How does one binder cover a surface where greasy side chains sit beside charges of both signs? That is the problem posed by this site on a WGR domain-containing protein from Gammaproteobacteria. A helix mixes isoleucine and leucine with acidic residues, while the neighboring strands present aromatic rings, an arginine and a lysine.

Target sequence: MIVRWENEHDYYLAHLHQDMFGDWVLTRVWGQIGTQFGGIKHTLVSSLDEASILLDDIRHIQESRGMHKVLEADALESLPEPVRAQLQRELPF

Starting nanobody (VHH): QVQLQESGGGLVQAGGSLRLSCTTSGFDFNIIAMSWFRQAPGEEREFVGRILIRSGYTRYADSVKGRFTISRDNAKNTFYLQMNSLKTEDTAVYYCAADHIGGSPDYWGQGTQVTVSS

Here is the predicted structure of the unmutated complex.
């Protein structure tokens, strides 16, 4: 699951994935569109139920900030190559 | 700016109870979760539990499930960790942390010591 929100100035991306130990990780990336200002954080989640609730909370906050969803996919690998390459430049190396 | 301070730590007998407080200032709409962590000497910091602010959903580490409860008092800008049936292995410094959506590192308190004697 990967979701991206944007407004005129900012983006916010949430990526739910499994790490090399099989643990669920919610990776969040944010920044100003067209700049290098931003950040990343990773949160271990105990279940897909917790992840679903957290993603819904994130969606609610993004919508209240005037952000709109511009991307949603089941996995990073399912995205078109140009989109995937762009997002991978924003994710940790 | 969010500032957090833990309080309520102390010495308690095994089987006893203790309530920790996490008093917040500068709490805003962008805080999505509050977590409790603990750290014993020479050990890594361990997750204890989390409350998601909007939903009220709570999750606990298996080691404390059924014994510890997180709650919130919005009128006092305070989150609580109610610790029941305490064991000596619960001895640690307890920290609260706030998860800010808006691109900041998590905010952390300075910790409060809990010591459980047998």
């Amino acid at each position: 699951m990967i979701v991206r929100w944007e407004n005129e100035h900012d983006y916010y991306l949430a990526h739910l994935h499994q790490d090399m130990f099989g643990d669920w990780v919610l990776t969040r990336v944010w920044g100003q569109i067209g700049t290098q200002f931003g950040g990343i954080k990773h949160t271990l989640v105990s279940s897909l139920d917790e992840a679903s609730i957290l993603l819904d909370d994130i969606r609610h906050i993004q919508e209240s900030r005037g952000m709109h969803k511009v991307l949603e996919a089941d996995a990073l690998e399912s995205l078109p190559e140009p989109v995937r390459a762009q997002l991978q430049r924003e994710l940790p190396f | 700016q969010v500032q957090l301070q833990e309080s309520g730590g102390g010495l308690v007998q095994a089987g006893g109870s203790l309530r920790l407080s996490c008093t917040t200032s500068g709490f805003d709409f962008n805080i999505i979760a509050m977590s409790w962590f603990r750290q014993a000497p020479g050990e890594e910091r361990e997750f204890v539990g989390r409350i998601l602010i909007r939903s009220g959903y709570t999750r606990y580490a298996d080691s404390v499930k059924g014994r510890f409860t997180i709650s919130r008092d919005n009128a006092k800008n305070t989150f609580y960790l109610q610790m029941n049936s305490l064991k000596t292995e619960d001895t640690a410094v307890y920290y609260c942390a706030a998860d800010h959506i808006g691109g900041s590192p998590d905010y952390w308190g300075q910790g409060t010591q809990v010591t459980v004697s047998s």

All structures and binding effects here are model predictions, not experimental findings. Residues are numbered sequentially along each chain, without an antibody numbering scheme. Substitutions are always in the binder, and each mutant is ranked against the parent sequence, meaning the best design so far.

## Mutant 1: R54->N

In your opinion, does R54->N push the binder's affinity up or down?

Prediction: Down, by a lot. In CDR2, R54 forms salt bridges with D56 and D57 on the target helix and rests against target H60. With asparagine, no reliable binding pose emerges, plausibly because a short, neutral amide cannot replace that charge pairing.

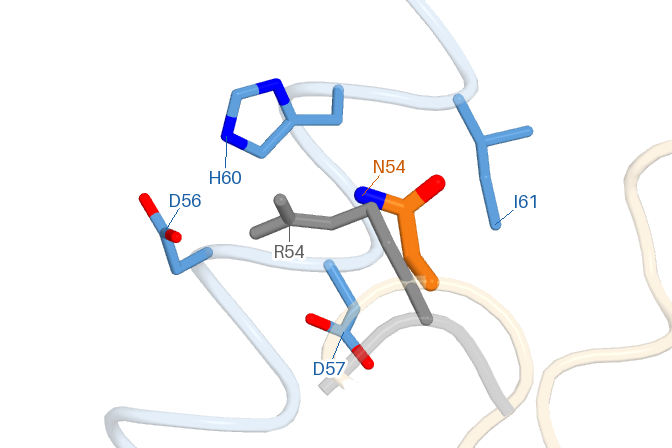
R54->N near target D56, D57, H60 and I61, with the old side chain gray, the new one orange and target residues blue. Throughout, dashed lines are the polar contacts of just the one model drawn; the text counts only contacts that most of the models share.

## Mutant 2: S104->I

Is the effect of S104->I on affinity positive, negative, or null?

Prediction: Strongly negative. S104, in CDR3, only grazes target W30 and K41, yet the isoleucine mutant cannot be placed with confidence. Such light contacts explain little, though a bulky, branched residue may crowd the loop.

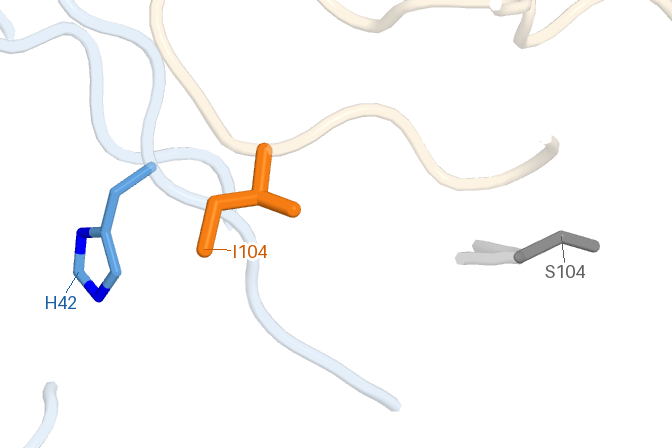
S104->I laid onto the parent's pose, near target H42.

## Mutant 3: I101->Y

If we swap in I101->Y, does the binder hold onto the target any differently?

Prediction: Yes, it loses hold badly. I101 of CDR3 nestles among target Y12, I58 and I61, between strand and helix. Tyrosine yields no trustworthy complex, suggesting that its ring and polar hydroxyl do not fit this hydrophobic space.

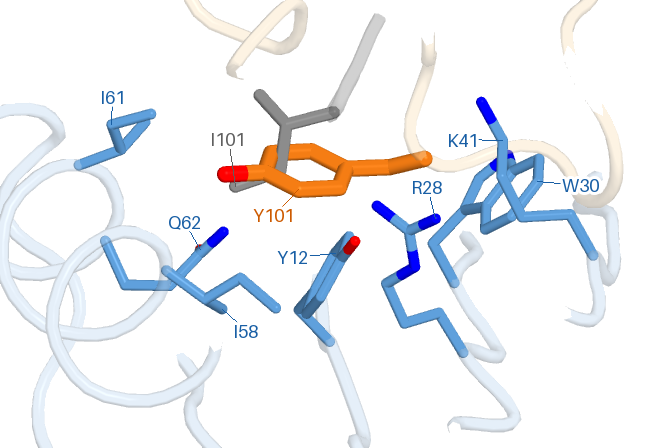
I101->Y laid onto the parent's pose, among target residues including Y12, I58 and I61.

## Mutant 4: F29->S

Would you say F29->S moves affinity up or down?

Prediction: Neither direction, it seems. F29 in CDR1 lies against target I61 and S64, whereas serine just brushes I61. Binder R59 also loses its hydrogen bond to target S46. These contacts appear dispensable here, but with no gain, the parent sequence keeps F29.

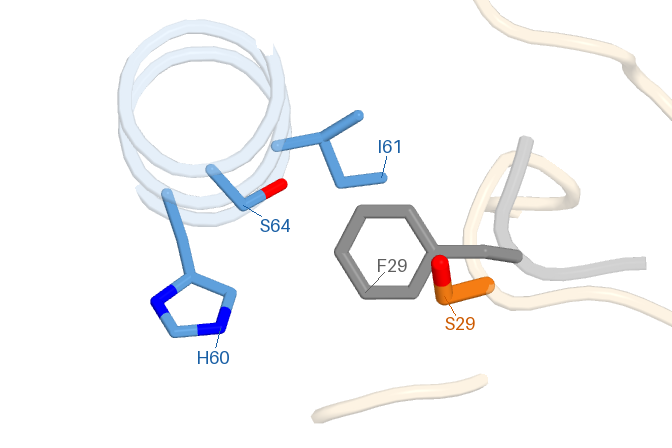
F29->S beside target H60, I61 and S64.

## Mutant 5: R54->S

Does R54->S have a positive, negative, or null effect on affinity?

Prediction: Negative, and large. Serine removes the charge that pairs with target D56 and D57, and the binder's placement becomes uncertain. A hydroxyl can donate a hydrogen bond, but this one probably lacks the reach to serve both acids.

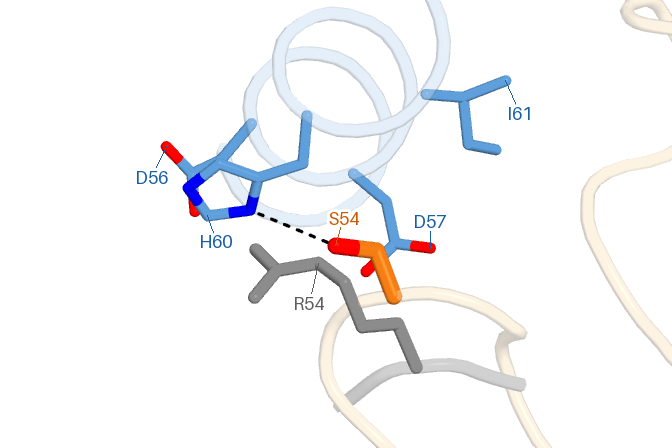
R54->S with target D56, D57, H60 and I61.

## Mutant 6: R54->T

With R54->T swapped in, does the binder's grip change?

Prediction: Yes, it weakens sharply. No convincing pose replaces the one in which arginine bridges target D56 and D57. Threonine offers a methyl group more than serine, which apparently does not make up for the missing length and charge.

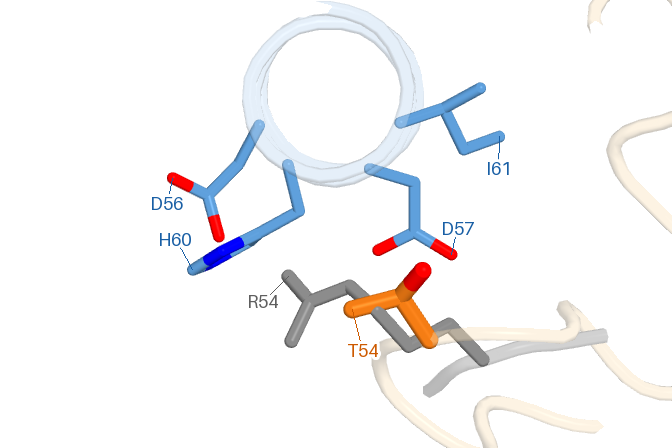
R54->T beside target D56, D57, H60 and I61.

## Mutant 7: R54->T+S55->G

Which way do you think R54->T+S55->G pushes affinity?

Prediction: Far down. In the parent sequence, R54 makes its salt bridges while S55 skims target I53 and D57. The double mutant has no dependable pose, so any flexibility that glycine lends CDR2 fails to rescue the threonine.

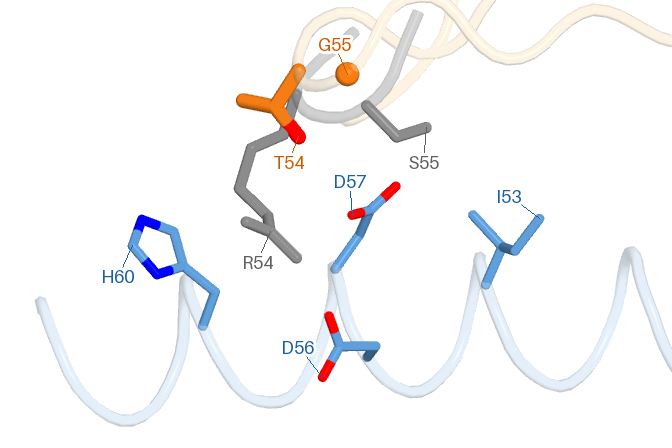
R54->T+S55->G laid onto the parent's pose, near target I53, D56, D57 and H60.

## Mutant 8: N30->F

Is N30->F positive, negative, or null for affinity?

Prediction: Positive. N30 in CDR1 hardly reaches target I61 and R65, while phenylalanine packs against both. The ring probably helps by covering the isoleucine and the nonpolar stem of the arginine, even though binder I101 loses contact with target I58. F30 enters the parent sequence.

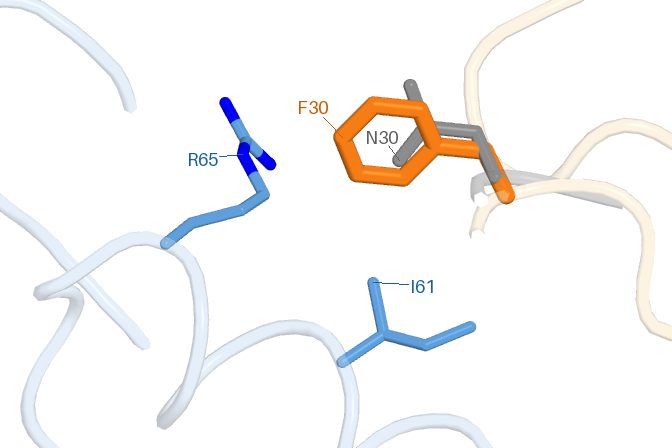
N30->F with target I61 and R65.

## Mutant 9: G103->R

If we introduce G103->R, does the binder hold on any differently?

Prediction: Yes, it holds on better. This CDR3 position makes a backbone hydrogen bond to target K41 both before and after, so the contacts do not explain the gain. Arginine might restrain the loop or complement the target's overall negative charge. R103 is carried forward alongside F30.

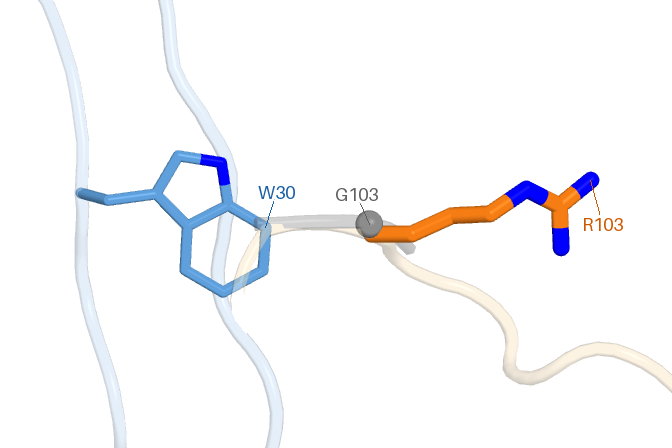
G103->R beside target W30.

## Mutant 10: R103->W

What is your view: does R103->W send affinity up or down?

Prediction: Down. Tryptophan settles against target Y12, W30 and R65, and binder I101 gains a backbone hydrogen bond to target R28 and contact with I58. However, position 103 gives up its backbone bond to target K41, binder S104 leaves target W30, and binder R50 and R59 lose hydrogen bonds to target L44 and S46, respectively. Accommodating the big ring seems to disturb more than it adds.

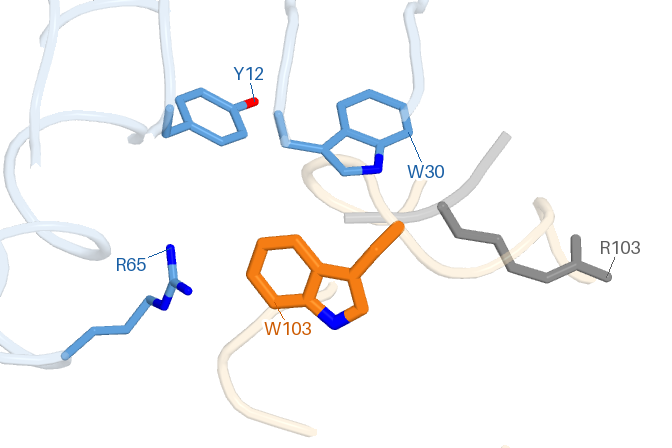
R103->W among target Y12, W30 and R65.

## Mutant 11: R50->Q

Is the influence of R50->Q on affinity positive, negative, or null?

Prediction: Negative. R50 in CDR2 forms a salt bridge with target E50 and a hydrogen bond to the backbone of target L44. Glutamine, shorter and uncharged, keeps neither and scarcely meets E50, which likely accounts for the drop. Binder R59 also loses target S46, while binder I32 gains contact with target I61.

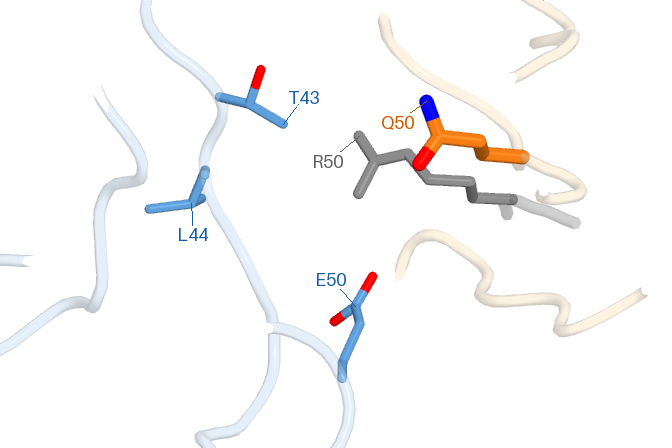
R50->Q near target T43, L44 and E50.

## Mutant 12: H100->R+I101->L

Does swapping in H100->R+I101->L alter the binder's hold?

Prediction: Yes, it loses much of its hold. In the parent's CDR3, H100 and I101 make backbone hydrogen bonds to target K41 and Y12, respectively, and I101 presses on target Y12 and I61. The mutant has no credible pose. Either the added charge or the altered branching could unsettle the loop, and their effects cannot be separated.

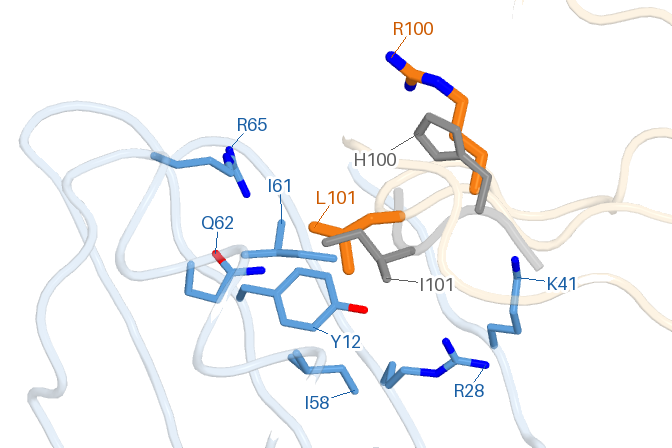
H100->R+I101->L among target residues including Y12, R28, K41 and I61.

## Mutant 13: R54->N

Now that the parent sequence carries F30 and R103, do you expect R54->N to push affinity up or down?

Prediction: Down. This time a pose survives, with N54 hydrogen bonding to target D57 and binder I32 gaining contact with target L54. The earlier substitutions may cushion the loss, but a neutral hydrogen bond still seems a poor trade for salt bridges to target D56 and D57.

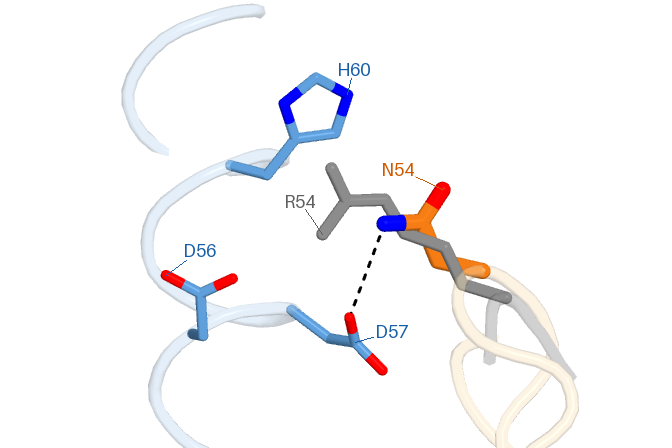
R54->N beside target D56, D57 and H60.

## Mutant 14: F30->P+D99->F

Is the combined effect of F30->P+D99->F positive, negative, or null?

Prediction: Heavily negative. F30 covers target I61 and R65, and D99 in CDR3 pairs with target R28 and K41. Without them, the complex cannot be modelled reliably. Proline may distort CDR1, and phenylalanine would deprive the basic residues of a partner, but neither can be blamed alone.

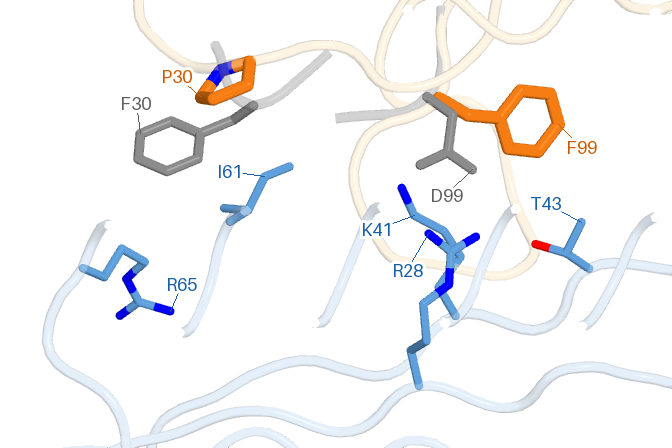
F30->P+D99->F laid onto the parent's pose, near target R28, K41, T43, I61 and R65.

## Mutant 15: F30->N+R59->G

If we swap in F30->N+R59->G, does the binder grip any differently?

Prediction: Yes, it grips better. N30 merely brushes target I61, and binder F29 loses target S64. In CDR2, glycine gives up R59's hydrogen bonds to target L44 and S46 and its salt bridge with target E50. In exchange, the binder's framework F47 meets target S46, its L52 packs against target E50, and its Y57 hydrogen bonds to target S47.

Removing a long side chain may let its neighbors close in, though neither substitution is tested alone on this parent. Both are carried forward, returning position 30 to its starting residue.

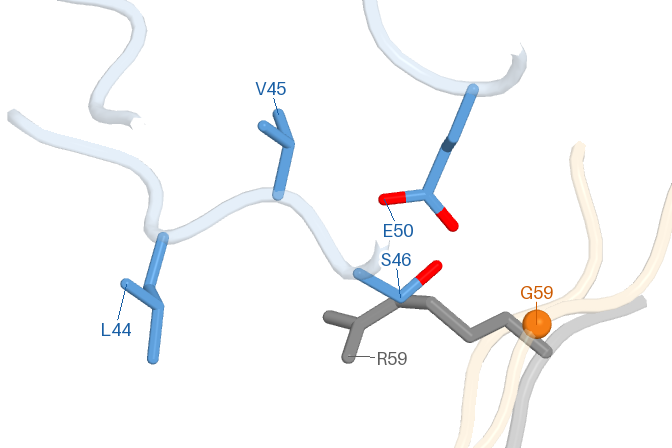
R59->G near target L44, V45, S46 and E50.

## Mutant 16: L52->P+S55->G

Would you judge that L52->P+S55->G raises or lowers affinity?

Prediction: It lowers it greatly. L52 in CDR2 lies across target E50, I53 and L54, while S55 makes only glancing contact with I53. No reliable pose remains. Lost hydrophobic cover or a reshaped backbone could be responsible, since proline and glycine both change which conformations a loop prefers.

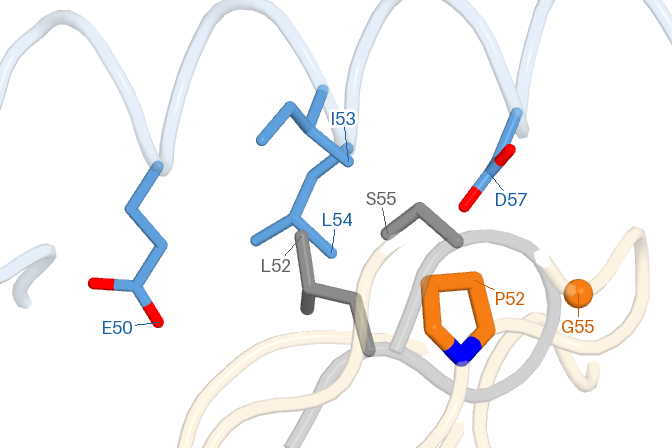
L52->P+S55->G with target E50, I53, L54 and D57.

## Mutant 17: Y57->E

For affinity, is Y57->E positive, negative, or null?

Prediction: Very negative. Y57 in CDR2 hydrogen bonds to target S47 and leans on target E50 and I53. Glutamate retains only the I53 contact, and its charge is probably repelled by the acidic helix. Binder F47, L52 and I101 also lose their packing with target S46, E50 and I58, respectively.

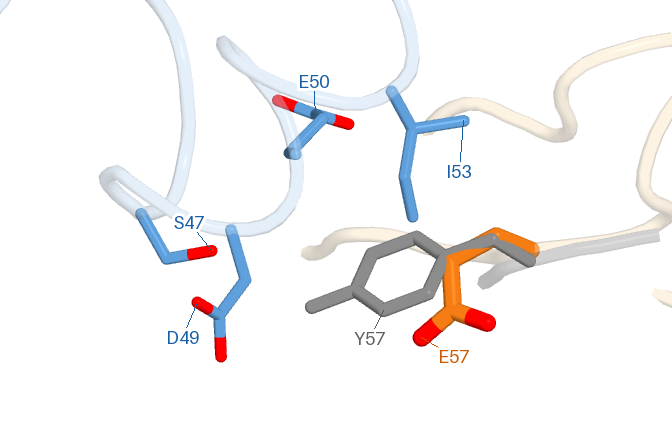
Y57->E near target S47, D49, E50 and I53.

## Mutant 18: R103->G

With R103->G in the current parent sequence, does the binder hold on any differently?

Prediction: Yes, it holds far less well. The backbone hydrogen bond at position 103 switches from target K41 to W30. Binder G102 and S104 lose their own contacts with target W30, and binder L52 slips off target E50. This suggests that glycine lets CDR3 settle into a less favorable arrangement, and R103 stays.

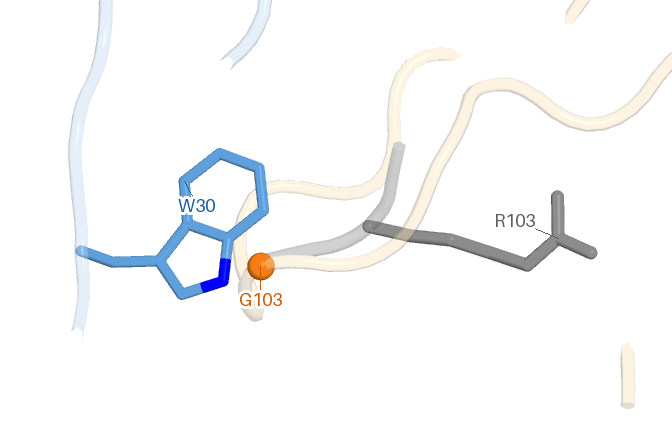
R103->G beside target W30.

## What this target wants

The best design is mutant 15. It differs from the start by R59->G+G103->R and is predicted to bind far better.

Final sequence: QVQLQESGGGLVQAGGSLRLSCTTSGFDFNIIAMSWFRQAPGEEREFVGRILIRSGYTGYADSVKGRFTISRDNAKNTFYLQMNSLKTEDTAVYYCAADHIGRSPDYWGQGTQVTVSS

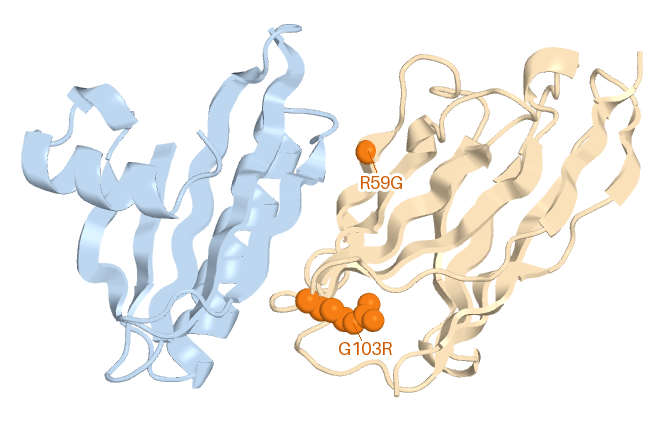
The whole final complex, with the target pale blue, the binder pale orange and side chains that differ from the start as orange spheres.

Along the target helix, the predictions favor long, positive side chains around a hydrophobic center. Binder R54 pairs with target D56 and D57, and binder R50 with target E50. Binder L52, Y57 and I32 together cover target I53 and L54, with the tyrosine also bonding to target S47. More charge is not automatically better, as the best design has glycine at 59 in place of a salt-bridging arginine. CDR1 looks more permissive: position 29 tolerates serine, and phenylalanine at 30 helps in one setting but is absent from the best design.

Along the target strands, the predictions favor a CDR3 whose residues 100 to 103 make backbone hydrogen bonds to target Y12, W30 and K41. Its acidic D99 and D106 meet target K41, with D99 also reaching target R28. Among the residues tried, the loop does best with isoleucine at 101, arginine at 103 and a small serine at 104.

The predictions argue against shorter, neutral residues at binder positions 50 and 54, an acid at 57, added bulk at 101 or 104, and glycine or tryptophan at 103. Prolines at 30 and 52 and replacements of D99 or H100 also deserve caution, although they appear only in double mutants.